# Interface Mutations in a Minibinder Against an Enterobacterales Primase/NTPase Protein

The target is a DNA primase/nucleoside triphosphatase C-terminal domain-containing protein from Enterobacterales.

Target sequence: MIIRHLLNEFADQNKAKKLLQAQRDSNEALSVKCHSDPLYNFCAYLVSLGEELGMKMGTKNIYPRAPRIYLYHAYLSFMEAYGFERPLTLTKFGDSLPKVMQEYKKDYRKFKTKKGYYYNVNLTDDANEWLPAVPEHLNK

Starting binder sequence: SSALEEMIRYMARVLIENGASDFTIDQFADYATDALESGEDIDTDMLIDFFVGFLEDVAEENSN

The predicted pose of the binder on its target:
Amino acid sequence: MIIRHLLNEFADQNKAKKLLQAQRDSNEALSVKCHSDPLYNFCAYLVSLGEELGMKMGTKNIYPRAPRIYLYHAYLSFMEAYGFERPLTLTKFGDSLPKVMQEYKKDYRKFKTKKGYYYNVNLTDDANEWLPAVPEHLNK
Amino acid sequence: SSALEEMIRYMARVLIENGASDFTIDQFADYATDALESGEDIDTDMLIDFFVGFLEDVAEENSN
């Protein structure tokens, strides 16, 4: 048996263990951020979708509020429901969101449809904890 | 150029002069494109709402 072959196998096992530990440490840091940072907490409720499905970004001045359609409205509704003060402005929200989604390893990209620009995300069913009740059909 | 195109050029100048972020510029371009391509009043209203929100954010940051 060649001693160098054994040493190489042992070194490869150590590299694999270090990679697994780094992955675990990253997940633990993300769990802490999720509990302490409202934006990380909000993004935990997002799921990435295929190219043809998603939410529009929206602005704060669109009425009525539609958190199931506009991503920024969902964020504002989340902040209000949990009593978080001083939500990010749309600019800061939009600037910060790609990094947070990347840390969650969630795909986050813009795409264009005939109805305009969308982001490939939706709310998980867990978001029903803070979403308003689904409104009845209001306009015809 | 149309009145909408002139308004968009003015808005773009204001964004640049006030140091709009890459996201803000990209989102503005999206709303401006939708308004120009559709010609729908709702898309123009969304563009205006976005721009007003930006001005409000700038004013808030400068009031410290």

All structures and effects on binding described here are computed predictions, not laboratory measurements.

## 1. F23S and E56H

With the binder mutations F23S and E56H, computed binding goes down sharply relative to the template, the best design so far (here the starting one). In the template, F23 on helix 2 lies against target M57, L90, T91, G94 and D95, while E56 on helix 3 forms a salt bridge with target K60. The variant cannot be placed reliably, and the two effects cannot be separated.

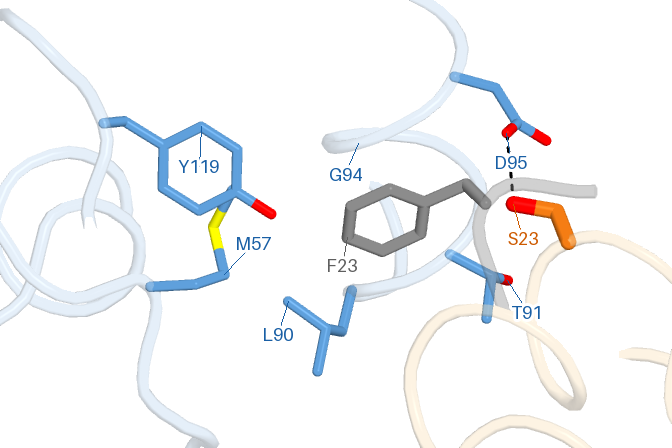
F23S beside target M57, L90, T91, G94 and D95, with the old side chain gray, the new one orange and target residues blue. The close-ups each come from a single predicted structure, whose polar contacts are dashed; the text counts only contacts that most of the models share.

## 2. D30Q

D30Q sends computed binding down. The aspartate touches target Y117 and forms a salt bridge with target K110, whereas the glutamine variant has no dependable pose. Lost charge or added length may be responsible.

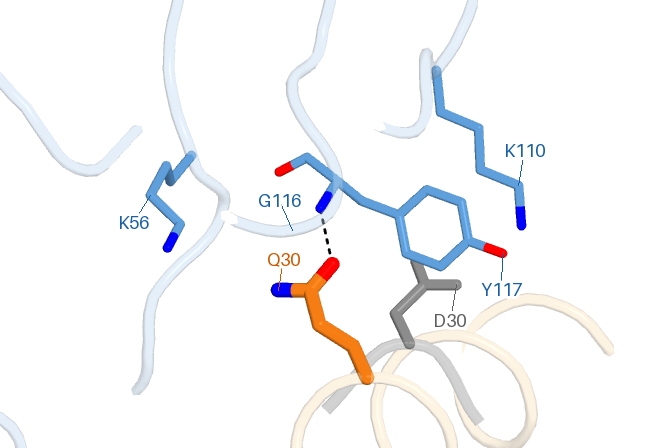
D30Q with target K56, K110, G116 and Y117.

## 3. F23H and D26Q

Under F23H and D26Q, computed binding goes down steeply. The pair makes the ring at binder position 23 smaller and more polar, and removes the charge that D26 offers target K110. Either could explain why the binder's placement becomes uncertain.

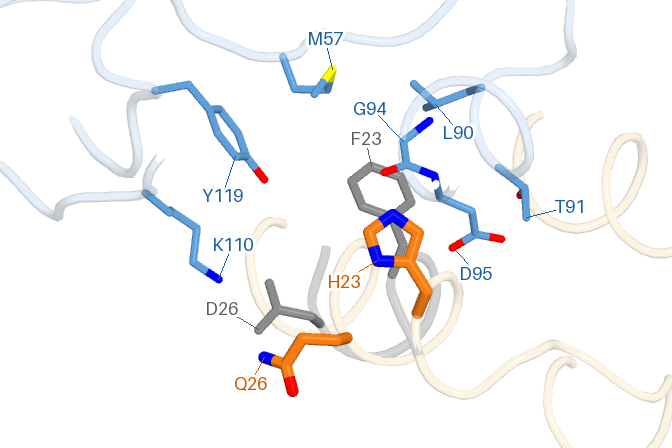
F23H and D26Q overlaid on the template's pose, near target M57, L90 and K110.

## 4. F23D

F23D alone takes computed binding far down. No convincing pose remains, probably because a short, charged side chain cannot replace a phenyl ring against the nonpolar target residues M57 and L90. Target D95 may also repel it.

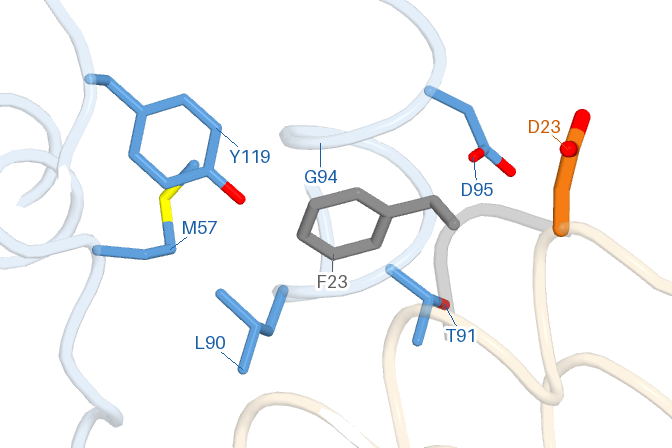
F23D with target M57, L90 and D95.

## 5. E37Y and E56I

When E37Y and E56I are combined, computed binding goes down. The glutamates' respective salt bridges to target K112 and K60 disappear and the binder shifts. Y37 finds no lasting partner, and I56 only grazes target K60 and N61. New contacts with target N61 and T89 apparently fail to compensate.

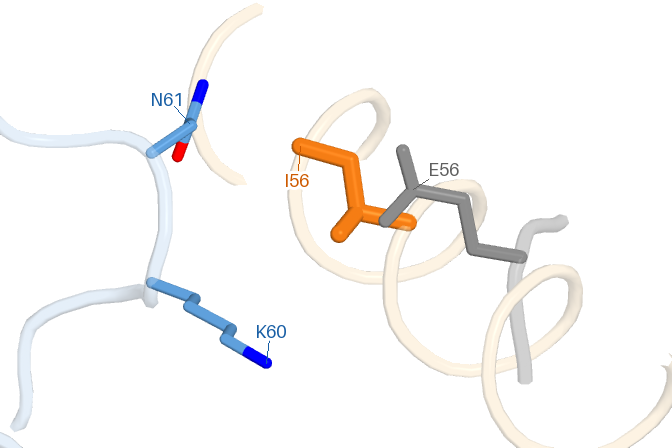
E56I with target K60 and N61.

## 6. D34F

With D34F, computed binding goes up. The aspartate on helix 2 rests against target Y117, while the phenylalanine lies along the target loop of K114, K115 and G116. Lysine's hydrocarbon stem and glycine's exposed backbone plausibly give a flat ring a surface to cover. Binder D57 also gains a salt bridge to target K60, as binder E61 loses one to target K92. D34F joins the template.

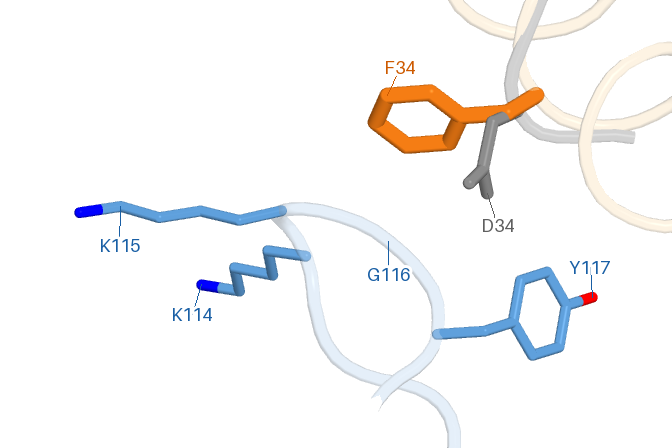
D34F with target K114, K115, G116 and Y117.

## 7. D30E and M46F

D30E and M46F together bring computed binding down sharply. In the template, D30 meets target K110 and Y117, and M46 on helix 3 touches target I62. Both replacements add bulk, but without a trustworthy pose, crowding remains a conjecture.

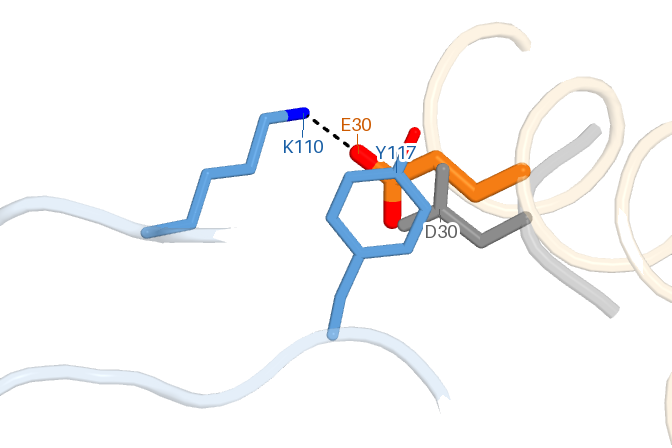
D30E with target K110 and Y117.

## 8. E56V and E61S

After E56V and E61S, computed binding goes down. On helix 3, E56 pairs with target K60 and E61 hydrogen-bonds to target T89. Neither shorter, neutral replacement holds a contact, and binder D57 also loses its salt bridge to target K60.

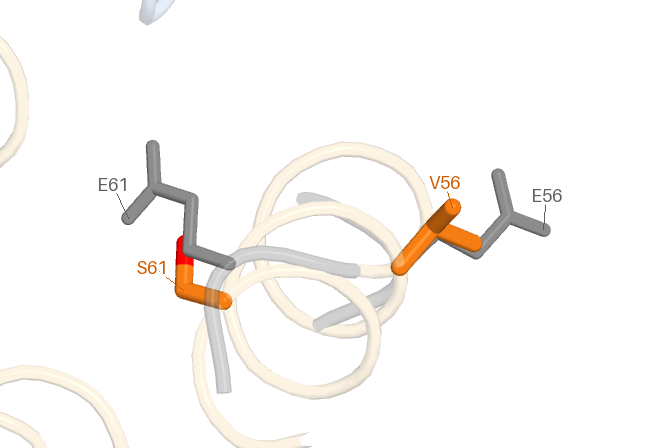
E56V and E61S, with the template superposed on the variant's pose and no target residue near enough to draw.

## 9. F23M

F23M drives computed binding far down. Methionine still reaches target M57, L90 and G94, but not T91 or D95. The binder moves, breaking the links from its Q27 and D30 to target Y119 and K110, respectively. Hydrophobicity alone seems insufficient here.

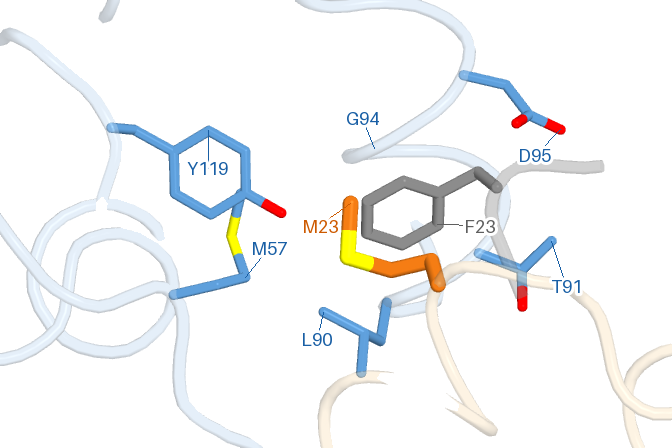
F23M with target M57, L90, T91, G94 and D95.

## 10. F23W

With F23W, computed binding goes down by a wide margin. Tryptophan keeps target T91, G94 and D95 but loses M57 and L90, and binder T24 gives up its hydrogen bond to target T91. In this template, the larger ring appears to sit poorly on the nonpolar part of the site.

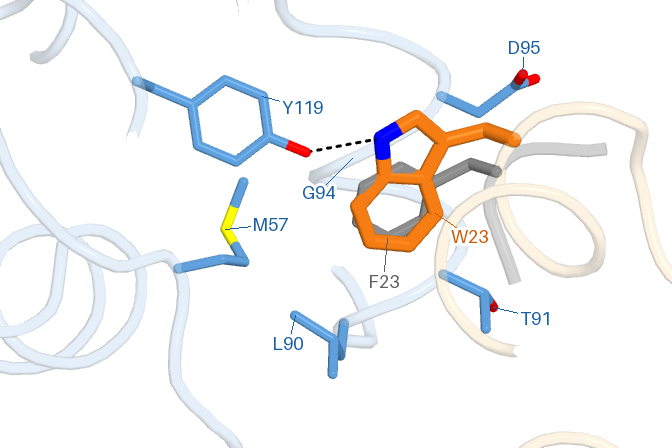
F23W with target M57, L90, T91, G94 and D95.

## 11. Q27E and G53S

Q27E and G53S send computed binding up strongly. On helix 2, Q27 touches target M57 and hydrogen-bonds to target Y119. E27 keeps that bond, rests against Y119 and adds a salt bridge to target K110, joining binder D26 and D30 around the lysine.

On helix 3, G53 only skims target K60 and N61, whereas S53 sits against target T59. Binder D57 also trades its salt bridge for hydrogen bonds to the backbone of target L90 and T91. Better charge pairing and closer packing are both plausible causes, as neither mutation is tested alone. Both enter the template.

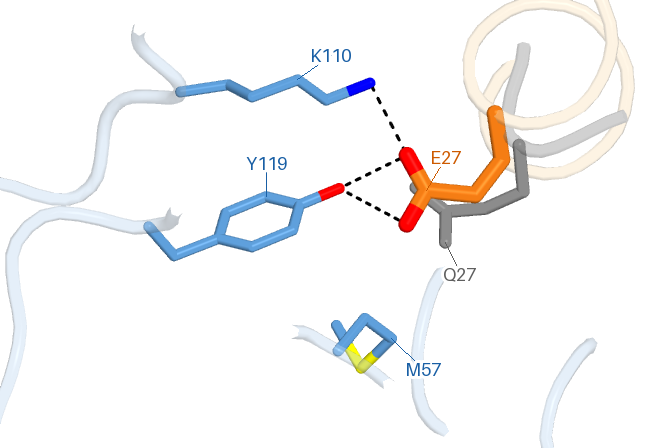
Q27E with target M57, K110 and Y119.

## 12. F23Q and E27F

For F23Q with E27F, computed binding goes down heavily. In a displaced pose, Q23 retains only target D95. F27 reaches target M57 and G94, formerly covered by binder F23, but gives up target K110 and Y119. Moving the ring one helical turn does not appear to make up for these losses.

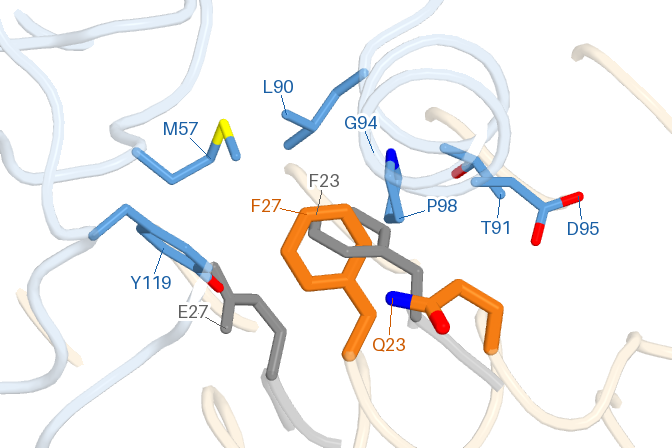
F23Q and E27F with target M57, G94, D95 and Y119.

## 13. V52A and E61L

V52A and E61L pull computed binding far down. V52 only brushes target N61, while E61 hydrogen-bonds to target T89 and touches target K92. Neither replacement keeps a stable contact, and the binder shifts, drawing its F23 off target M57, L90 and T91. The glutamate may help hold the pose, though its role is not isolated.

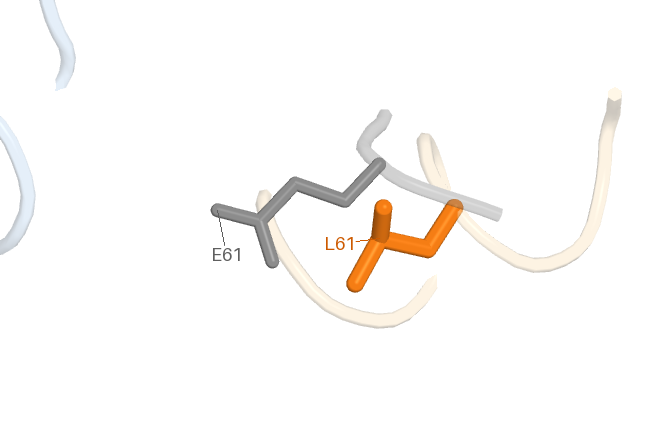
E61L, with the template superposed on the variant's pose and no target residue near enough to draw.

## 14. D30E and F34Y

With D30E and F34Y, computed binding goes down sharply. E30 pairs with target K56 instead of K110. Y34 hydrogen-bonds to the backbone of target K115 and G116 but covers less of that loop than phenylalanine, and binder E37 loses target K112. The new polar contacts seem a poor exchange.

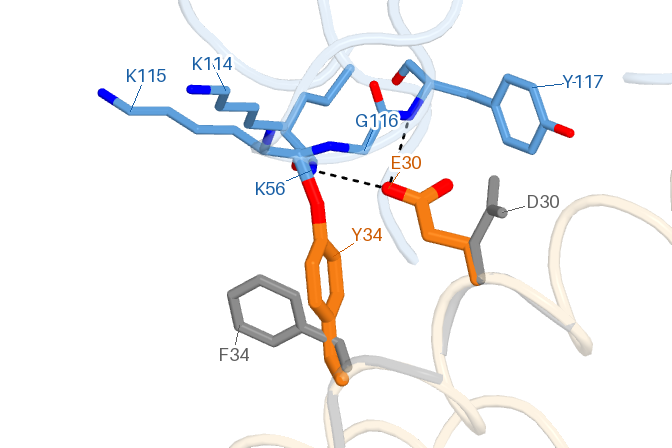
D30E and F34Y near target K56 and K114 to Y117, with the template superposed on the variant's pose.

## 15. F23W

On the current template, F23W leaves computed binding about level. Tryptophan now keeps all of phenylalanine's contacts, including target M57 and L90, and adds a hydrogen bond to target Y119, while binder S21 loses its bond to target D95. The contrast with trial 10 suggests that the E27 and S53 background accommodates the larger ring. The template retains F23.

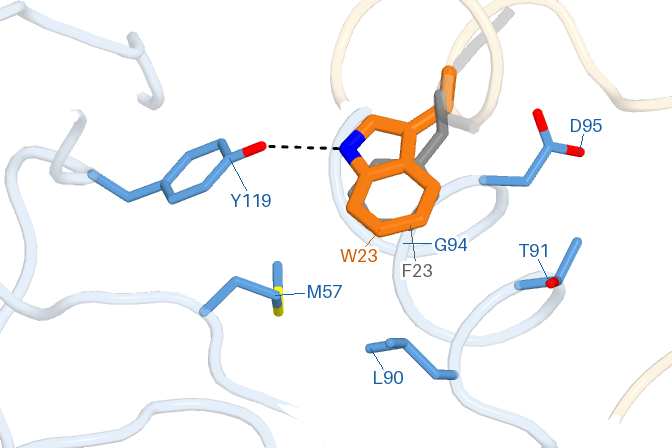
F23W with target M57, L90, D95 and Y119.

## 16. D57T and E60Y

D57T and E60Y move computed binding down. D57 hydrogen-bonds to the backbone of target L90 and T91, while T57 merely touches L90. Y60 leans on target T89, which E60 scarcely reaches, but this apparently does not offset the lost bonds.

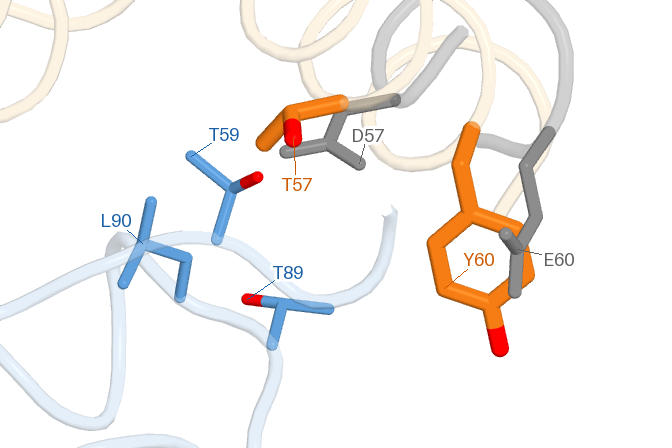
D57T and E60Y near target T59, T89 and L90, with the template superposed on the variant's pose.

## 17. F51H

After F51H, computed binding is essentially unchanged. Neither side chain at this helix 3 position makes a persistent target contact, which probably explains the tolerance. The template keeps F51.

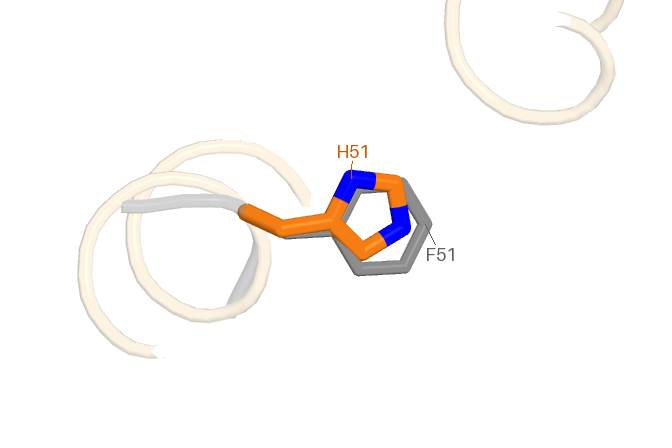
F51H, with no target residue near enough to draw.

## 18. D30A and F50L

Under D30A and F50L, computed binding goes down steeply. A30 still touches target Y117 but cannot pair with target K110, while L50, like F50, meets target L90. The lost salt bridge is a likely contributor, although the smaller leucine may matter too.

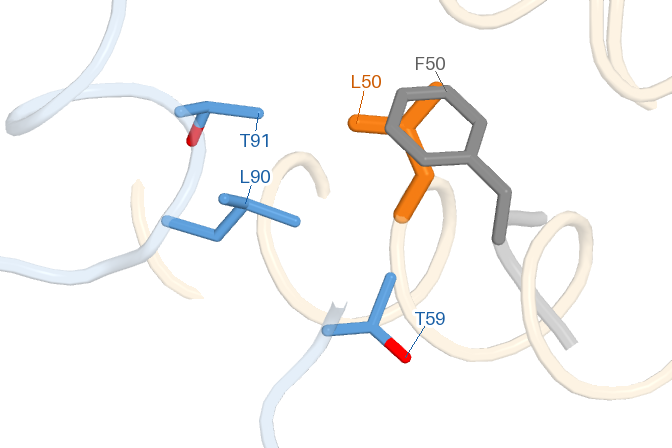
F50L with target T59, L90 and T91.

## The resulting design

The best design carries Q27E, D34F and G53S, and its computed binding is far above that of the starting binder.

Final binder sequence: SSALEEMIRYMARVLIENGASDFTIDEFADYATFALESGEDIDTDMLIDFFVSFLEDVAEENSN

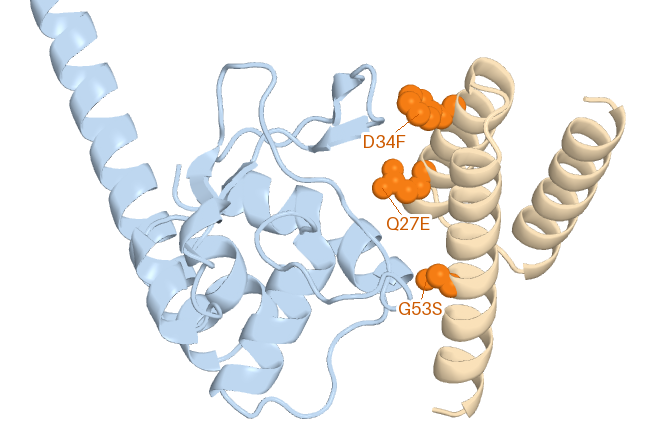
The final complex, with the target pale blue, the binder pale orange and the side chains from Q27E, D34F and G53S as orange spheres.

On binder helix 2, the predictions favor a large, hydrophobic aromatic residue at position 23, spanning target M57, L90, T91, G94 and D95. Phenylalanine is the dependable choice, and tryptophan matches it only in the background with E27 and S53. They also favor D26, E27 and D30 around target K110, phenylalanine at 34 along target K114 to Y117, and E37 facing target K112.

On binder helix 3, the favored arrangement places nonpolar M46 and F50 against target I62 and L90, and a small serine at 53 against target T59. Acidic residues at 56, 57 and 61 hydrogen-bond to target N61 and T89 to T91. Support for these positions is less direct, since it comes from paired mutations.

The predictions argue against small, polar or flexible residues at binder position 23, against lengthening or neutralizing D30, and against trading the acidic contacts of helix 3 for neutral side chains.